# Fitting a nanobody to a CREG-like barrel

A phenylalanine sat on a loop of the CREG-like beta-barrel domain-containing protein from Bradymonadales, with a tyrosine and a second phenylalanine nearby. This aromatic patch was the centre of the site for a 122-residue nanobody. All structures and binding outcomes here came from computer prediction, and none was measured in the lab.

The target sequence: MVECEKESGELEELRSEARALLKEARTGVLATLGRAEGTPYASVVDVAGAPKGGDLLLLLSDLAEHTRNLRVDARASVVVADAQGEGEVLERGRASFQGRVESVRGEALEALREHYLRCHPQARGYVGFADFNLYVLRVDRVRFVAGFGRMGWIEGEVWHALTED

The starting nanobody: QVQLQESGGGLVQAGGSLRLSCAAAGRTFEIQYVGWFRQAPGKEREFVGTMNWIADETYYADSVKGRFIISRDNAKNTVYLQMNSLKPEDTAVYYCAAFVFIEGGDKFTLYWGQGTQVTVSS

Computed backbone of the complex, before any changes:
């Protein structure tokens, strides 16, 4: 019983850090798989944490290389660093989100798009063009790094439970 | 690498019209979109409208749709904002912005002009 309470304290600290990173996330590096031989392709993208849960929102052009890659192979990863952290990059918190990207459709689209636009107001300048669509990275697992010596893998079920309010 | 210069701002009475210009220079072949944003005193910068640099596709904020028209003069690398039926609420500094994809980093970098003041008196 005592060991469970110690792990609960560390888990709660991890939960707090994960929620903060997700809430403040604005820019990330998106990794996709090249269409010919599956070669990794990395690109800088704007991101927003979904308003509920631990998934990430992306507004992507249909013409972009990463979007064309995702249509053939939806597997992707996004790295997000603590944008408000101080000190050297290696001393700041960051997370690598692994999962699959799918388009946002149906009744959820309008609300999630408005949430994304609140995070990225300048995107109002291009969200209305036909080649832009809203996507979600459905997170399967997260590599969370909180500086030197503090790191771990979080499986998707745990991650979503951590980031549920 | 892209320079923008706005002009055409000024004082106008409500119901009047004004045309703003945004002249682009430098590596203009990299521009995907050119748009207009505005910022009233004490408020956040807000979207007004954008135009595809290559095509005739335009997109406007609801607050200006039907009153503002974006057009382009390809020979002069210039985008215009024709503002009609102006209201006091349109008073703001108007900024031109160029949306440029950075090769290798599939997101827009924005280049901004210096802004031009538009004042609509009642």
């Amino acid at each position: 019983m005592v060991e469970c309470e110690k792990e609960s304290g560390e888990l709660e600290e991890l939960r707090s850090e994960a929620r903060a990173l997700l809430k403040e996330a604005r820019t990330g590096v998106l990794a996709t798989l090249g269409r010919a031989e599956g070669t990794p392709y990395a690109s800088v993208v704007d991101v927003a944490g979904a308003p509920k849960g631990g998934d990430l929102l992306l507004l992507l052009s249909d013409l972009a290389e990463h979007t064309r890659n995702l249509r053939v192979d939806a597997r992707a990863s996004v790295v997000v660093a603590d944008a408000q952290g101080e000190g050297e990059v290696l001393e700041r918190g960051r997370a690598s989100f692994q999962g699959r990207v799918e388009s946002v459709r149906g009744e959820a689209l309008e609300a999630l798009r408005e949430h994304y636009l609140r995070c990225h107001p300048q995107a109002r300048g291009y969200v209305g063009f036909a080649d832009f669509n809203l996507y979600v990275l459905r997170v399967d697992r997260v590599r969370f790094v909180a500086g030197f010596g503090r790191m771990g893998w979080i499986e998707g079920e745990v991650w979503h439970a951590l980031t549920e309010d | 690498q892209v320079q923008l210069q706005e002009s055409g701002g000024g004082l106008v009475q409500a119901g009047g019209s004004l045309r703003l210009s945004c002249a682009a220079a430098g590596r203009t072949f990299e521009i995907q979109y050119v748009g207009w944003f505005r910022q009233a005193p004490g408020k956040e910068r807000e979207f007004v409208g954008t135009m595809n640099w290559i095509a005739d596709e335009t997109y406007y904020a609801d607050s200006v749709k039907g009153r503002f028209i974006i057009s382009r003069d390809n020979a002069k690398n210039t985008v215009y904002l024709q503002m009609n039926s102006l209201k006091p609420e349109d008073t703001a500094v108007y900024y031109c912005a160029a949306f440029v994809f950075i090769e290798g980093g599939d997101k827009f970098t924005l280049y901004w002009g210096q802004g031009t003041q538009v004042t609509v008196s009642s």

Residues are numbered sequentially along each chain, not by an antibody scheme. The loop phenylalanine was target F129, and its neighbours were Y126 and F132. In each round, a script made one or two replacements in the running best, which at first was the starting nanobody.

## The aromatic patch and its edges

Round 1 tried F108→W in CDR3, where the phenylalanine rested against target Y126 and F132. Predicted affinity fell below that of the running best. The model could not place the variant with confidence, so there were no new contacts to read. Tryptophan's double ring may have been too bulky for the space.

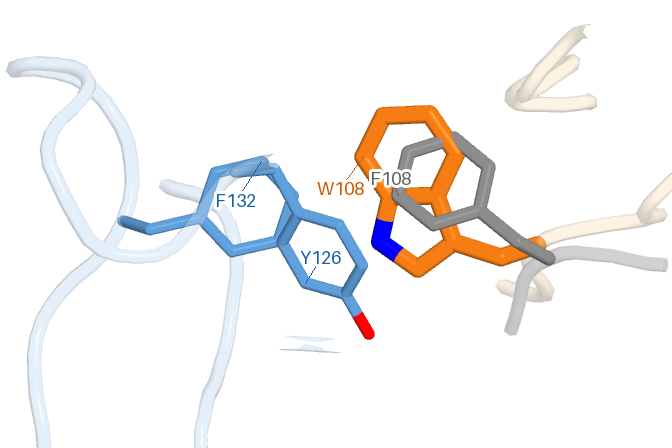
F108→W beside target Y126 and F132, with the old side chain in gray, the new one in orange and target residues in blue. Dashes in these pictures mark polar contacts in a single prediction; the text goes by what most predictions agree on, which may be fewer bonds.

Round 2 combined Y59→R in CDR2 with G105→R in CDR3. The tyrosine lay along target V127, G128 and F129, while the glycine only grazed target V44. Relative to the running best, the pair weakened the modelled association and left the binding geometry uncertain. Either losing a flat ring or putting a long, charged side chain in place of glycine could have been responsible.

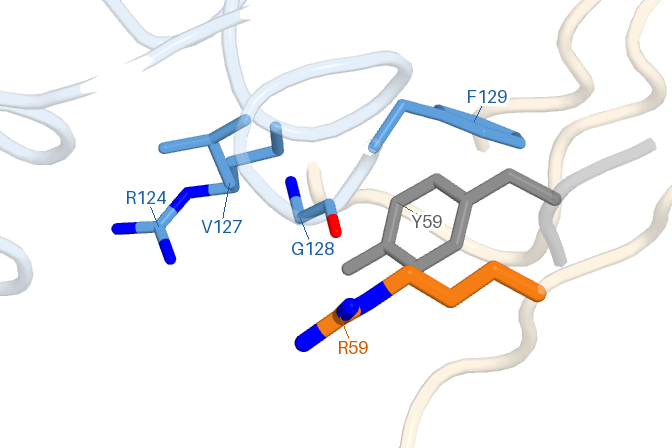
Y59→R near target R124, V127, G128 and F129.

Round 3 made two CDR3 replacements, F99→L and G105→D. F99 touched target Y126, and G105 sat at the fringe of target V44. Together they were expected to weaken binding, and no reliable pose emerged. Leucine offers less flat surface than phenylalanine and aspartate restricts the backbone more than glycine, but their effects could not be separated.

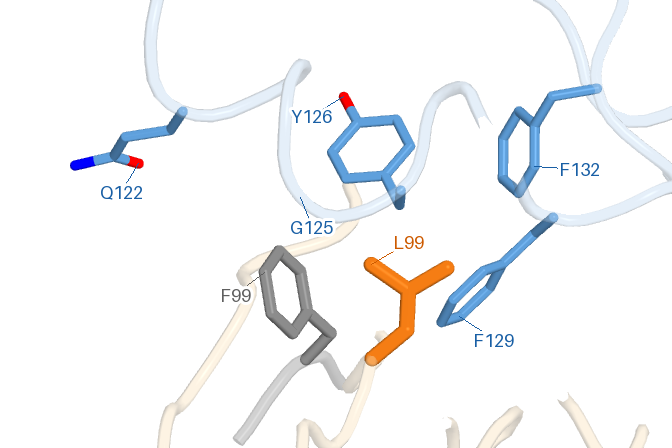
F99→L among target Q122, G125, Y126, F129 and F132.

Round 4 tested Y59→S alone, at the tyrosine covering target V127 through F129. Computed affinity diminished, again without a dependable structure. Serine keeps a hydroxyl but has neither the ring nor the reach, which suggested that the loop needed more than a polar group here.

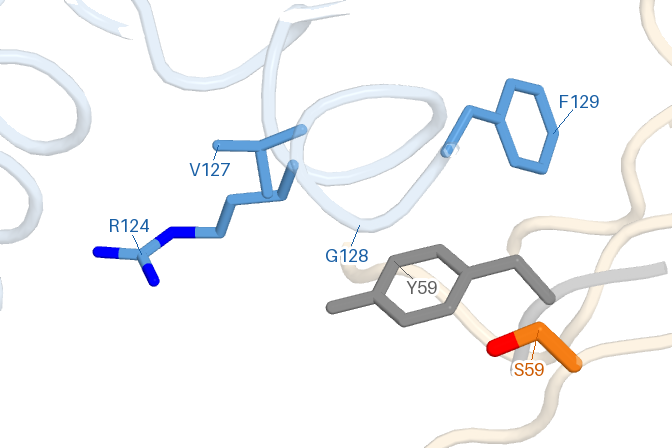
Y59→S near target R124, V127, G128 and F129.

Round 5 paired K107→S with L110→M in CDR3. The lysine leaned on target V44 and formed a salt bridge with D46, while the leucine met target Q122. Compared with the running best, the predicted association was weaker, and the pose was unresolved. Serine could supply neither lysine's length nor its charge, though the methionine may also have contributed.

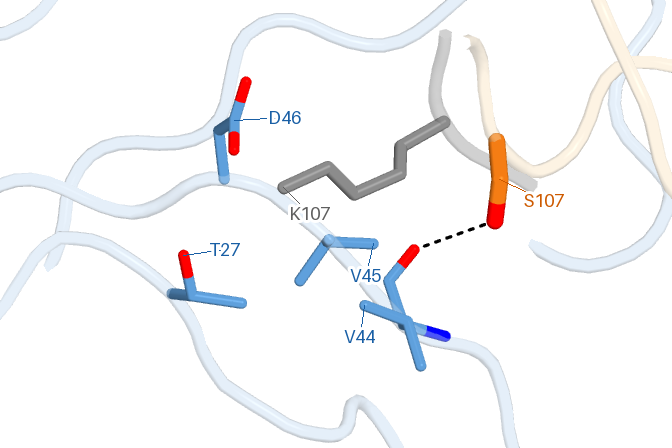
K107→S near target T27, V44, V45 and D46.

Round 6 tried Y33→N in CDR1, where the tyrosine touched target Y126, F129 and F132 at once. The replacement was expected to weaken binding, and the model settled on no trustworthy arrangement. A small polar amide was probably a poor substitute for a ring amid aromatic neighbours. The starting nanobody remained the running best.

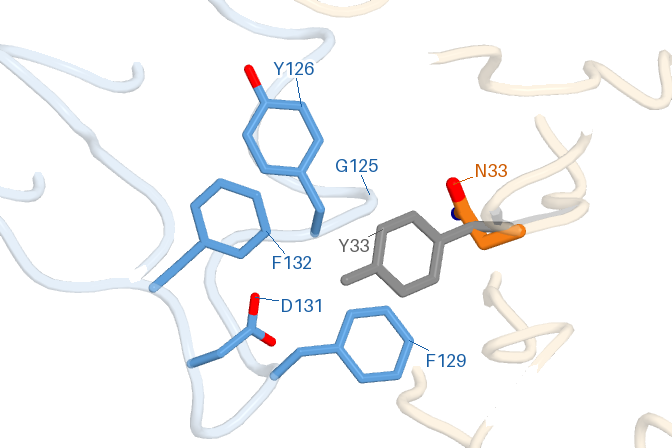
Y33→N, overlaid on the earlier design's pose, with target G125, Y126, F129, D131 and F132.

## CDR3 against Y126 and Q122

Round 7 tried F108→I, at the CDR3 ring that lay against target Y126 and F132. Predicted affinity improved greatly, and the variant became the running best. Isoleucine kept both partners. Elsewhere, binder Y59 gave up its packing against target V127 and gained hydrogen bonds to the backbone of R124, Y126 and V127. A smaller hydrophobic side chain may have let the nanobody settle more snugly on the loop, an idea consistent with the poorer result for tryptophan.

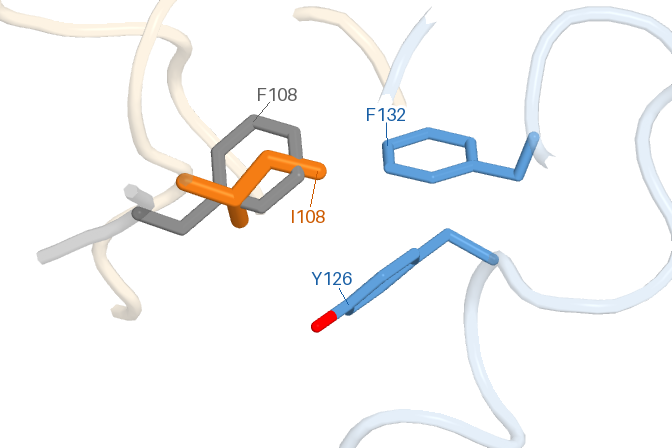
F108→I beside target Y126 and F132.

Round 8 combined E57→T in CDR2 with F99→W. The glutamate rested on target F129, and the phenylalanine now met target G125 as well as Y126. Against the new running best, the pair weakened the modelled association. Threonine scarcely reached F129, tryptophan kept the old partners, and binder Y59 picked up contact with G125 and Y126. Reduced cover on F129 or crowding by the larger ring could each have explained the decline.

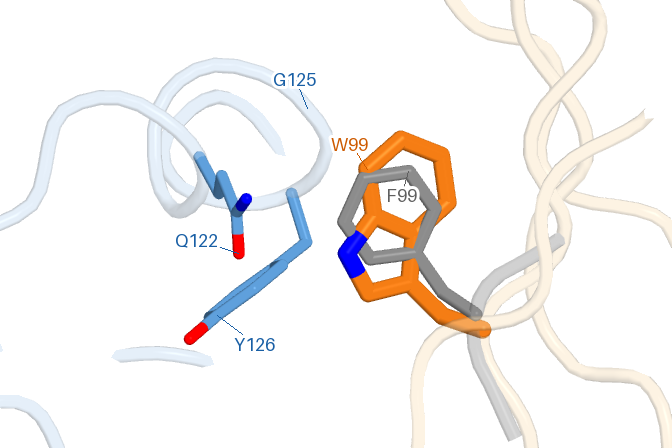
F99→W beside target Q122, G125 and Y126.

Round 9 tested L110→D, at the leucine lying against Q122 on a target helix. It was expected to improve binding and was carried forward. Aspartate hardly touched Q122, but binder F99 now reached that residue. The short, polar side chain may have made room for the ring, or simply suited the interface's edge better than leucine did.

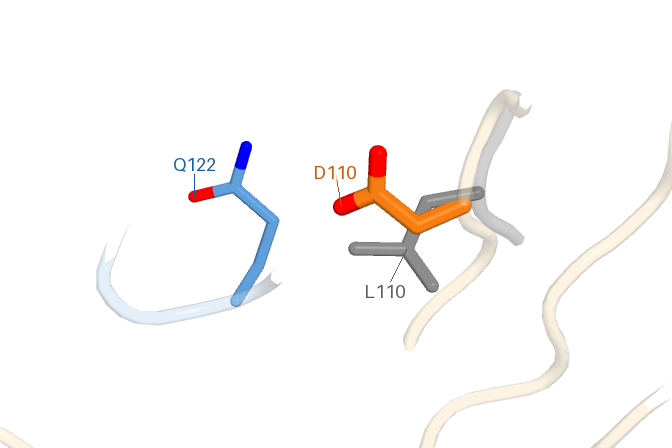
L110→D beside target Q122.

## The acidic flanks and the aromatics between them

Round 10 brought together N52→R in CDR2 and K107→R in CDR3. The asparagine touched target F129, and the lysine had its contact with target V44 and salt bridge to D46. Computed affinity rose, making this the running best. R52 stayed against F129 and added a salt bridge to target D131, whereas R107 kept V44 but lost the bridge to D46. The new charge pair was a plausible source of the gain, although neither replacement was tested alone.

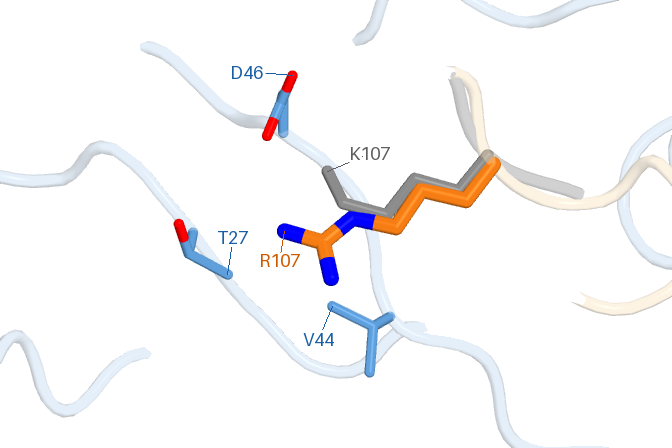
K107→R near target T27, V44 and D46.

Round 11 tried I108→M, where isoleucine sat against target Y126 and F132. Relative to the running best, it left the predicted association about the same, so isoleucine stayed. Methionine touched the same rings. The position seemed to accept either a branched or a flexible hydrophobic chain of moderate size.

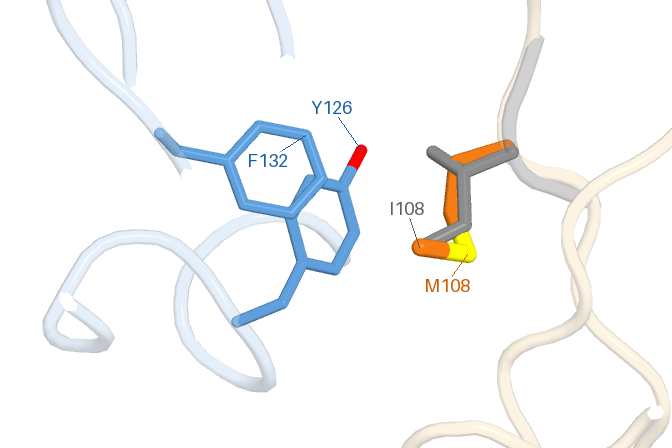
I108→M beside target Y126 and F132.

Round 12 paired R52→Y with F99→D. The arginine lay on target F129 and paired with D131, while the phenylalanine spanned target Q122, G125 and Y126. The combination was expected to weaken binding severely, and it gave no credible pose. Tyrosine could not form the salt bridge, and aspartate put a charge where a nonpolar ring had been. Either or both could have done the damage.

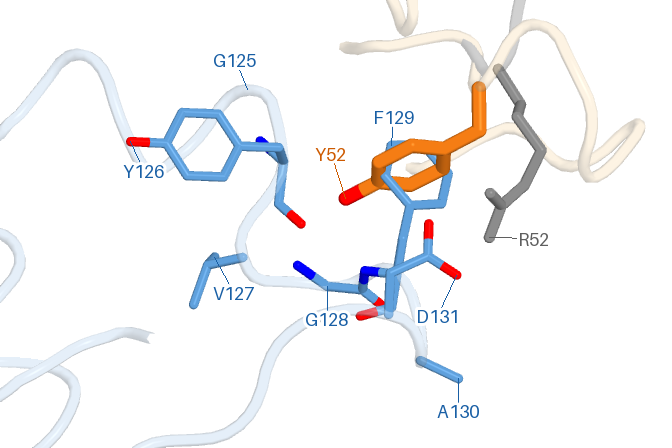
R52→Y, overlaid on the earlier design's pose, with target residues G125 through D131.

## Around G125

Round 13 tested T50→I in CDR2. The threonine touched target G125 and F129 and made a hydrogen bond to the G125 backbone. Predicted affinity dropped far below that of the running best. Isoleucine kept the packing but had no hydroxyl for the bond. Binder Y59 also lost its packing on target R124 and its hydrogen bonds to the R124 and Y126 backbone. The small, polar threonine probably helped hold CDR2 in register with the target.

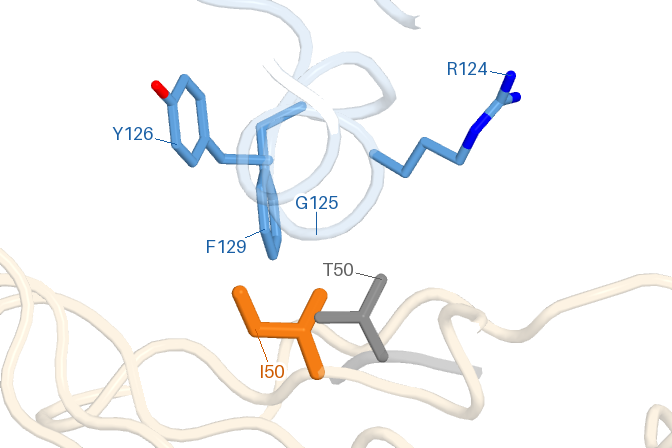
T50→I among target R124, G125, Y126 and F129.

Round 14 tried F99→V alone, at the ring spanning target Q122, G125 and Y126. Relative to the running best, it greatly weakened the modelled association. Valine reached only Y126, and binder Y59 slipped off target R124, though binder D106 gained contact with target E65. Valine was apparently too short to fill the space, despite being hydrophobic.

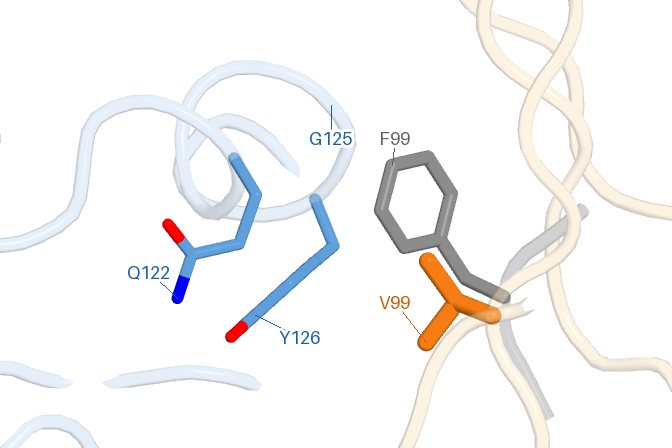
F99→V beside target Q122, G125 and Y126.

Round 15 combined E57→I with F99→I. The glutamate lay against target F129, and the phenylalanine against target Q122, G125 and Y126. The pair was expected to weaken binding sharply. I57 still touched F129, but I99 retained only Y126. Binder D110 moved against Q122, Y59 lost its R124 packing and V127 hydrogen bond, and binder F101 left target L63. The resemblance to valine pointed toward position 99, without clearing E57→I.

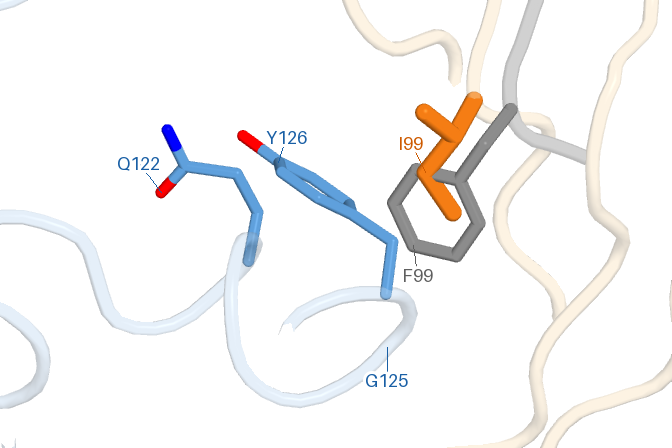
F99→I beside target Q122, G125 and Y126.

## What the target wanted

The overall best design came from round 10 and carried N52→R, K107→R, F108→I and L110→D. It had a confidently modelled interface and was predicted to bind far better than the start.

Its sequence: QVQLQESGGGLVQAGGSLRLSCAAAGRTFEIQYVGWFRQAPGKEREFVGTMRWIADETYYADSVKGRFIISRDNAKNTVYLQMNSLKPEDTAVYYCAAFVFIEGGDRITDYWGQGTQVTVSS

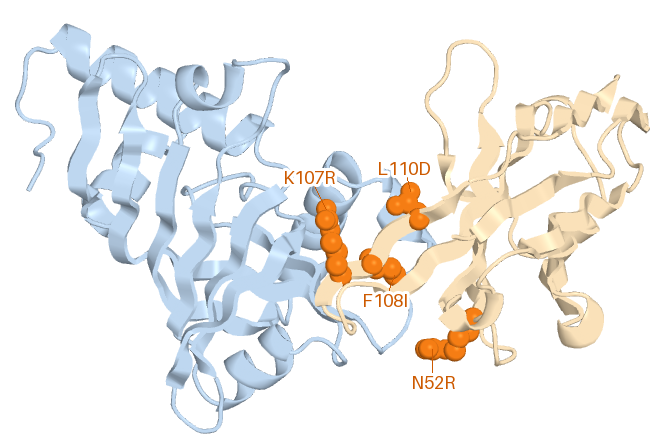
The final complex, with the target in pale blue, the nanobody in pale orange and side chains that differ from the start as orange spheres.

The predictions favored a close fit to the target stretch from Q122 to F132. On the binder, that meant tyrosine at 33 against the aromatic patch, phenylalanine at 99 across Q122, G125 and Y126, and a medium hydrophobic side chain, isoleucine or methionine, at 108. The target's backbone mattered too, with T50 and Y59 supplying its hydrogen bonds.

At the edges, the predictions favored aspartate over leucine at 110, and arginines at 52 and 107 as a pair, with R52 reaching target D131. Binder F37, F47, F101 and D106 also made contact but were never varied. The predictions argued against large rings at 108, small polar residues at 33 or 59, a short branched chain at 99, and trading the hydroxyl at 50 for hydrophobic bulk.